# Substitutions in a nanobody against an RpiR-type protein

The surface this nanobody covers is a long loop and neighbouring helices, where charged side chains mix with prolines and aromatic rings. It belongs to an HTH rpiR-type domain-containing protein from Actinomycetes.

Target sequence: MNVLLGADMSHVPAAEVAEKAQTHESTVIRLAKKLGYRGYPELRSDLRRDEGGAPSSSAPPMRSESGHHLDEFIRDEVAAMNSLSRFVSQEDLDAAARTLNTTRTVYLLSSNDERPTMELLARRLRRLGLTVVSLRPSPKDLAERFVSFDHTSTLIGFALREAPKQLSTLMGEATRRGGKTILISDVPGYKFRPSPDHLLAARRGDDSEYRTQLIPIALCYALQLAVFHLDADRYQATRDSIDDLTRMLGGTGEIPLRP

Starting nanobody: QVQLQESGGGLVQAGGSLRLSCAASGHTDSIYAMGWFRQAPGKEREFVGAIRVRSGVTSYADSVKDRFTISRDNAKNTVYLEMNNLKPEDTAVYYCAASEQARAFMNEPEDYDYWGQGTQVTVSS

Computed backbone of the complex, before any changes:
Amino acid sequence: MNVLLGADMSHVPAAEVAEKAQTHESTVIRLAKKLGYRGYPELRSDLRRDEGGAPSSSAPPMRSESGHHLDEFIRDEVAAMNSLSRFVSQEDLDAAARTLNTTRTVYLLSSNDERPTMELLARRLRRLGLTVVSLRPSPKDLAERFVSFDHTSTLIGFALREAPKQLSTLMGEATRRGGKTILISDVPGYKFRPSPDHLLAARRGDDSEYRTQLIPIALCYALQLAVFHLDADRYQATRDSIDDLTRMLGGTGEIPLRP
Amino acid sequence: QVQLQESGGGLVQAGGSLRLSCAASGHTDSIYAMGWFRQAPGKEREFVGAIRVRSGVTSYADSVKDRFTISRDNAKNTVYLEMNNLKPEDTAVYYCAASEQARAFMNEPEDYDYWGQGTQVTVSS
């Protein structure tokens, strides 16, 4: 919405924005909610932080004194978790899972800040027997690892508040090579281009507060569970085979903590 | 660059069924989602349901869930709206819409780039 991207909109009430865009105040509020904000005040605050023409390097502020207490933290994260299904349905997860069930090689790309969450998904998928290639955003290394991507491959990109510079280019190239694309995001109202085959996008809670990786991690586990349950006998047999190989190689090298 | 043509509207008794078709032509390879909207006289255009073309995922407005089904014929680039157990309040002009861009929600008219001319559905008591 071009009016919302105009200069100095950070002080303008929703009614005035609606007037400039020749629309109703309820439409402005609804648009803010589709962009992943609670309402227009939160969107306005985020636009204000990005004004000035320079790239914003500001992270969201650490939580307020009361908001850092464990029970307040839990309350906020539980609220975000409870709203997850408003953004991503089981049908969305199952469709993405069907794509992964027929995939030989999964390619993952994230920004540096999101790599822990990306690598969690990588491990969950490897435990199901999928071949997983973790991409790095260095152009030459990225090209060397991606060069074998083909029609049996799937690219999963992480676009959490920010995205790797190369993500849209690689998504286009993945499609050109006949492969599939999945995009995991926390900006459900954003217009993603090129369009992925599957979009899994849900807010992480209040953008004006410190945000955790808990919602993206929940999506990763939900996706892994959806993949497993599409062909539980196959994936269970694969897990059993991994267990057998682990024993042959000397066990886990870990001490069980069961009583 | 994408043209949409609806067909299959008409008059039907309450409790009856009807199937609408929407044929897409032009640059259809770029379509991400197709949707159905309806507009009764004096009302705003309201979301009915949508299908994400490449994944096959469907979504529906609560008022039509379990009565309406969206399906797609990939070979003909045609989307269908199967309407069952029709009620007088389903009376409206039904519009097909298409979008080339992905969003998590495809349930508002502003989410769609292309529109058909509409087809009338009338449900008599």

Residues are numbered sequentially along each chain, not by an antibody scheme. All structures and binding changes here come from computation, and none is measured in the lab. Each step alters the parent, meaning the best design so far, and is compared with it.

## Ala104Trp

In the binder's CDR3, Ala104 rests against the target's Pro188, and their backbones share a hydrogen bond. What happens when tryptophan takes its place?

The result is a large predicted loss, and the model cannot place the variant reliably. With the backbones so close, there is probably no room for a double ring.

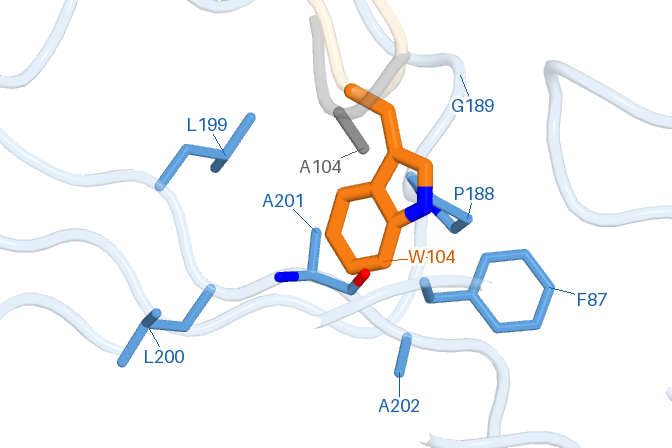
Ala104Trp overlaid on the parent's pose near target Phe87, Pro188 and Leu199, with the old side chain gray, the new one orange and target residues blue. Throughout, dashed lines are the polar contacts of just the one model drawn; some don't hold up in repeat predictions, and the text doesn't count them.

## Glu100Phe

The binder's Glu100, also in CDR3, makes a backbone hydrogen bond to the target's Ser195. How does phenylalanine fare here?

This variant is expected to be a much weaker binder, and its pose is uncertain. A backbone bond needs no particular side chain, so the cause may be the missing negative charge or a change in loop shape.

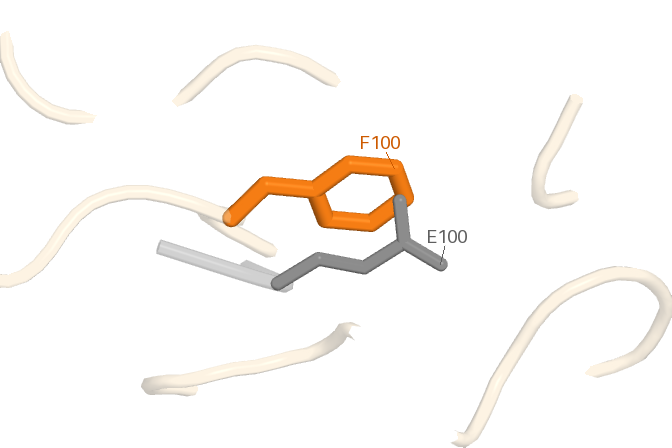
Glu100Phe, with no target residue near enough to be drawn.

## Tyr32Val

Tyr32 in the binder's CDR1 lies against the target's Ser195. What does a change to valine do?

It brings a large predicted loss, with no dependable binding geometry. The short, branched side chain probably cannot fill the space that the ring occupies.

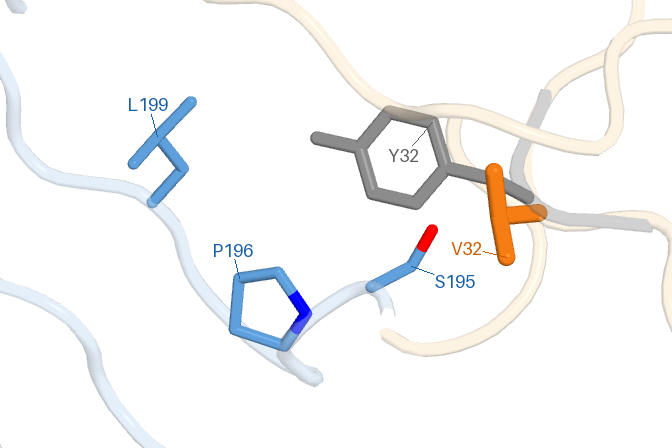
Tyr32Val overlaid on the parent's pose beside target Ser195, Pro196 and Leu199.

## Asn107Phe

The binder's Asn107, in CDR3, has no lasting contact with the target. What follows from putting phenylalanine there?

Predicted binding is essentially unchanged, and the parent stays. The ring finds no steady partner either, so its hydrophobic surface apparently goes unused.

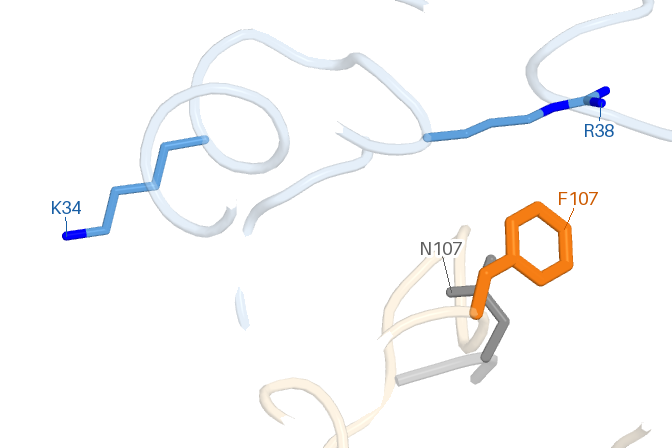
Asn107Phe with target Lys34 and Arg38.

## Thr58Trp

Thr58 in the binder's CDR2 likewise makes no consistent contact with the target. How does tryptophan do at this position?

The predicted loss is large, and the complex is no longer modelled with confidence. Contacts do not explain this, though the bulky ring might disturb CDR2.

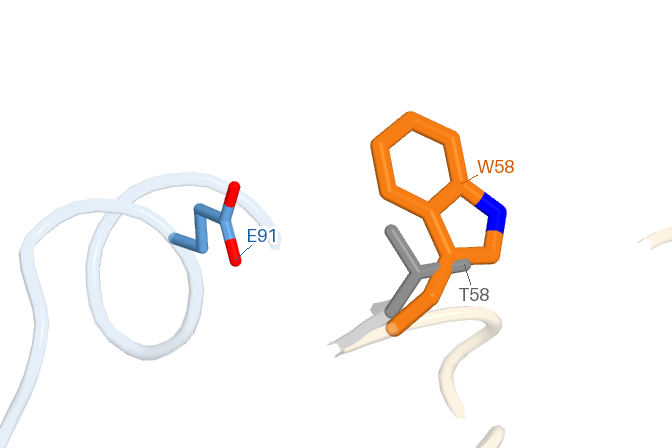
Thr58Trp with target Glu91.

## Ser55Arg, Phe105Trp and Glu108Asp

The binder's Ser55, in CDR2, only grazes the target's Ala95, Asp197 and His198. In CDR3, Phe105 leans on the target's Arg86 and Phe87, while Glu108 forms a salt bridge with its Arg30. What comes of switching these to arginine, tryptophan and aspartate together?

A much weaker binder is expected, and no reliable pose emerges. The two larger side chains could crowd the interface, or the shorter acid could fall short of Arg30, but their effects cannot be separated.

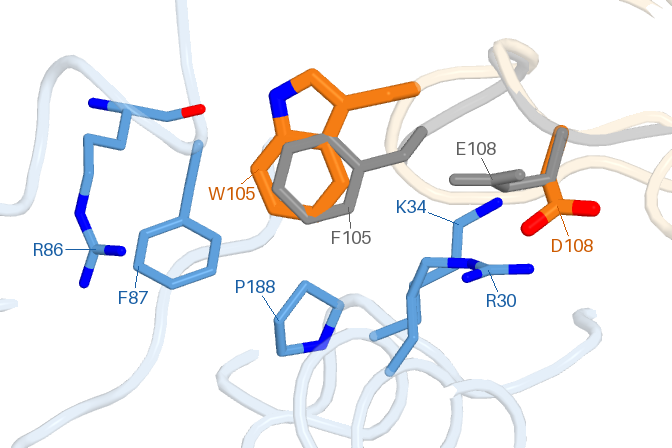
Phe105Trp and Glu108Asp overlaid on the parent's pose near target Arg30, Lys34, Arg86 and Phe87.

## Tyr32Asn

The parent still has Tyr32 against the target's Ser195. How does polar asparagine compare?

It gives a large predicted loss and leaves the binder's placement in doubt. Asparagine can form hydrogen bonds, but like valine it lacks tyrosine's reach and broad face, which may matter more.

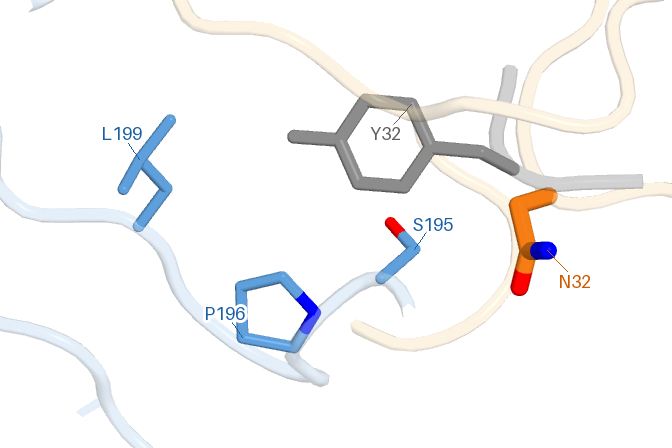
Tyr32Asn beside target Ser195, Pro196 and Leu199.

## Ala104Arg

The binder's Ala104 holds its backbone bond and close contact with the target's Pro188. What is the effect of a long, flexible arginine?

Again the predicted loss is large, with no trustworthy pose. Arginine and tryptophan differ in chemistry but are both big, which suggests that space is the limit here.

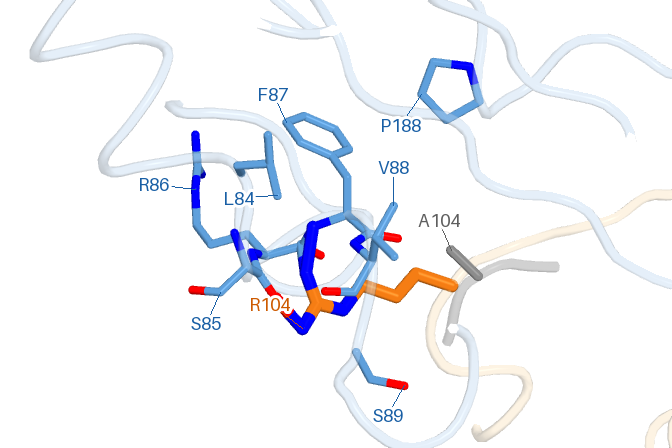
Ala104Arg near target Arg86, Phe87 and Pro188.

## Val57Gly

Val57 in the binder's CDR2 sits against Glu91 on a target helix. What if it becomes glycine?

The variant is expected to be a far weaker binder, and the model does not settle on a position for it. Glycine removes the side chain and frees the backbone, so lost packing and a looser loop are both plausible causes.

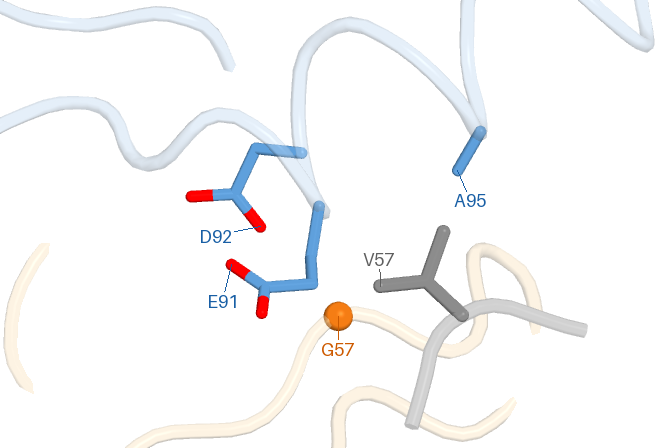
Val57Gly with target Glu91, Asp92 and Ala95.

## Phe105Met

The ring of the binder's Phe105 meets the target's Arg86 and Phe87. How does methionine perform in its place?

This substitution yields a large predicted gain, and the variant becomes the parent. Met105 keeps the contact with Phe87 but not Arg86. Nearby, the binder's Arg103 now touches the target's Lys34 and Gly189 and hydrogen bonds to the Gly189 backbone. In this setting, a flexible hydrophobic side chain may let CDR3 settle more closely.

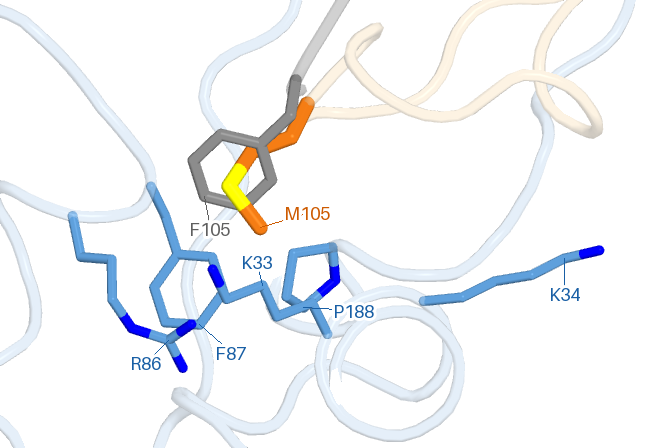
Phe105Met with target Lys34, Arg86 and Phe87.

## Gln101Tyr

In the new parent, Gln101 of CDR3 lies along the target's Lys191 and Arg193. What does tyrosine change?

The variant is expected to be a stronger binder, so Tyr101 is carried forward with Met105. Its partners are the same two residues. An aromatic face probably suits their long carbon chains and positive tips better than an amide does.

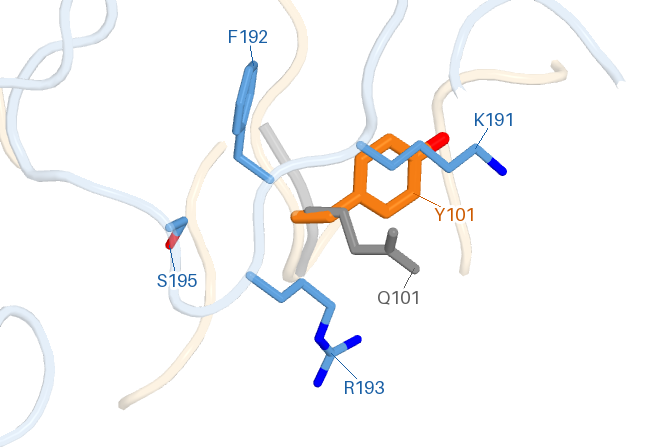
Gln101Tyr with target Lys191, Phe192 and Arg193.

## Tyr32Met

The binder's Tyr32 continues to touch the target's Ser195. How does methionine, a longer side chain than valine or asparagine, fare there?

A large predicted loss follows, and the pose becomes unreliable. All three replacements lack the ring and its hydroxyl, so tyrosine's particular shape seems important, perhaps also for supporting the binder's own loops.

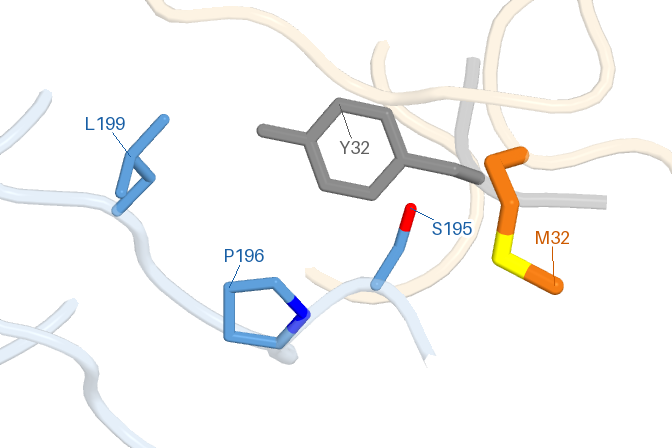
Tyr32Met beside target Ser195, Pro196 and Leu199.

## Arg52Lys, Glu100Asp and Met105Phe

Here the binder's Arg52, in CDR2, forms a salt bridge with the target's Asp92. Its Glu100 pairs with the target's Arg193 and keeps the backbone bond to Ser195. Met105, as modelled in this parent, touches the target's Phe87 and Lys34, with a backbone hydrogen bond to the latter. What results from lysine, aspartate and a return to phenylalanine?

Together they give a predicted gain, and all three enter the parent alongside Tyr101. Lys52 and Asp100 preserve the salt bridges, although the bond to Ser195 goes. Phe105 contacts Lys34, Arg86 and Phe87, without the backbone bond. Elsewhere, the binder's Ala102 reaches the target's Leu199, and its Asp113 pairs with Arg193.

Shorter charged side chains may allow a closer fit, but no single substitution can be credited. Given methionine's earlier gain, the preference at 105 may depend on its surroundings, or the other two changes may outweigh a cost.

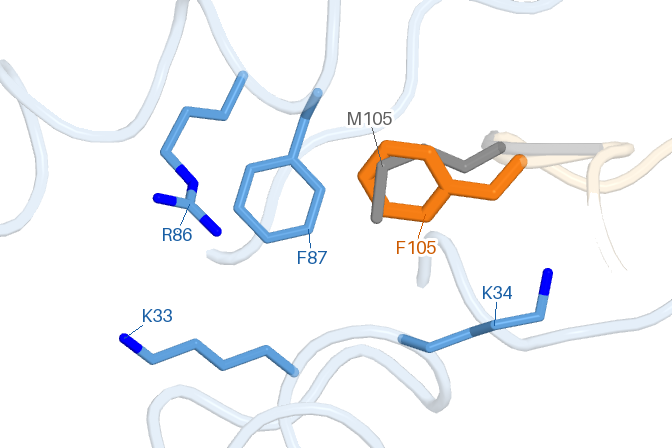
Met105Phe with target Lys34, Arg86 and Phe87.

## Ala102Pro, Asp111Lys and Asp113Glu

The binder's Ala102 shares a backbone hydrogen bond with the target's Phe192 and touches Ser195, Pro196 and Leu199. Further along CDR3, Asp111 has no steady partner in this parent, while Asp113 pairs with the target's Arg193. What do proline, lysine and glutamate do in combination?

They produce a large predicted loss. The binder shifts, and Pro102 lies against the target's Gly189, Tyr190, Lys191 and Leu199. Neither Lys111 nor Glu113 holds a contact. The binder's Tyr32 and Arg54 lose their links to Ser195, and Val57 leaves Asp92. New contacts, from binder Asp100 to target Lys191 and from binder Ala104 to target Phe87, do not compensate.

Proline has no backbone NH to donate, making it a plausible cause, though the other substitutions may contribute.

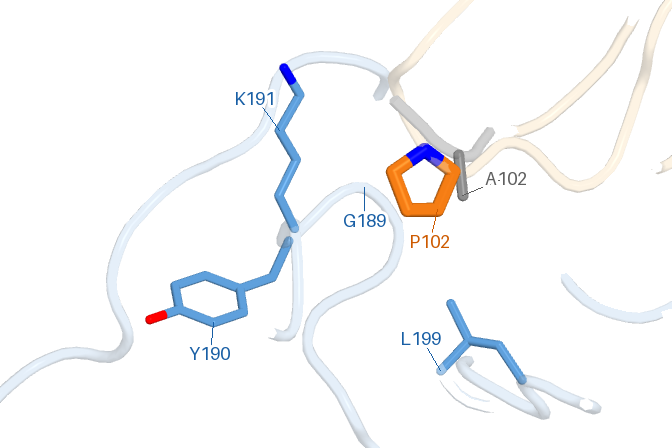
Ala102Pro, with the parent overlaid on the variant's pose, near target Gly189, Tyr190, Lys191 and Leu199.

## Tyr101Glu

The binder's Tyr101 rests on the target's Lys191 and Arg193, both positively charged. What happens with negatively charged glutamate?

The variant is expected to be a much weaker binder. Glu101 does form salt bridges with both residues, but the binder's Ala102 loses Leu199 and its Asp113 loses Arg193. Glutamate may compete with the neighbouring acids while offering less packing surface than tyrosine. Since glutamine also outperforms neither tyrosine nor its contacts, the ring looks like the useful feature.

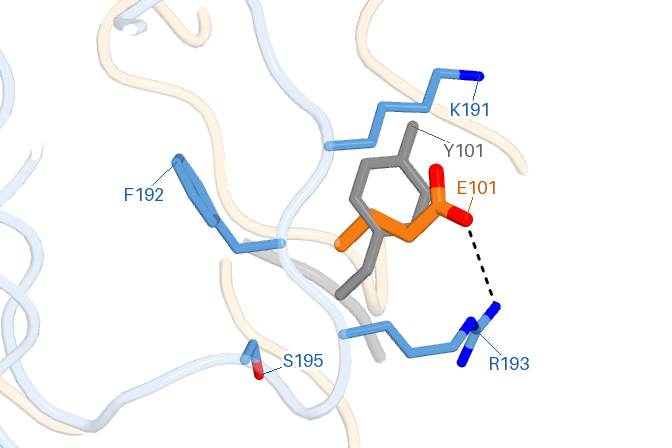
Tyr101Glu with target Lys191, Phe192 and Arg193.

## Arg103Tyr

Arg103 in the binder's CDR3 touches the target's Gly189 and Lys191 and hydrogen bonds to the Gly189 backbone. How does tyrosine compare?

The outcome is a predicted loss, and the parent is kept. Tyr103 retains both neighbours and adds the target's Tyr190, but the hydrogen bond disappears and the binder's Phe105 parts from Lys34. Arginine's reach and hydrogen bond donors probably matter more than extra ring contact.

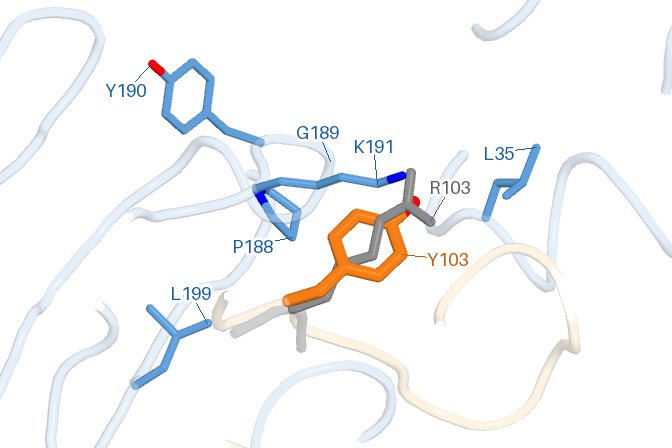
Arg103Tyr with target Gly189, Tyr190 and Lys191.

## What the target favors

The best design differs from the start by Arg52Lys, Glu100Asp and Gln101Tyr, with position 105 back at phenylalanine. Its interface is modelled confidently, and it is expected to be a much stronger binder than the starting nanobody.

Final nanobody: QVQLQESGGGLVQAGGSLRLSCAASGHTDSIYAMGWFRQAPGKEREFVGAIKVRSGVTSYADSVKDRFTISRDNAKNTVYLEMNNLKPEDTAVYYCAASDYARAFMNEPEDYDYWGQGTQVTVSS

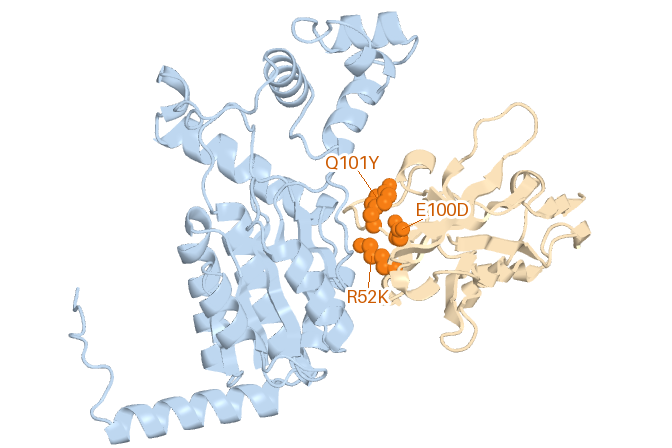
The final complex, with the target pale blue, the binder pale orange and side chains that differ from the start as orange spheres.

The predictions favor a CDR3 that lies backbone to backbone with the target's loop, with Ala102 bonded to Phe192 and Ala104 to Pro188. Around these small residues, they favor tyrosine at 101 against the target's Lys191 and Arg193, arginine at 103 reaching Gly189, and phenylalanine or methionine at 105 against Phe87. The binder's Tyr32 and Val57 also appear to carry the interface, at the target's Ser195 and Glu91.

Charges are matched in the best model: the binder's Lys52 and Arg54 meet the target's Asp92 and Asp197, and its Asp100 and Asp113 meet Arg193.

The predictions argue against bulk at binder position 104, tryptophan at 58, phenylalanine at 100, glycine at 57 and replacing Tyr32. Proline at 102 is suspect, though never tried alone. They also disfavor trading the ring at 101 for an acid, even though that adds salt bridges.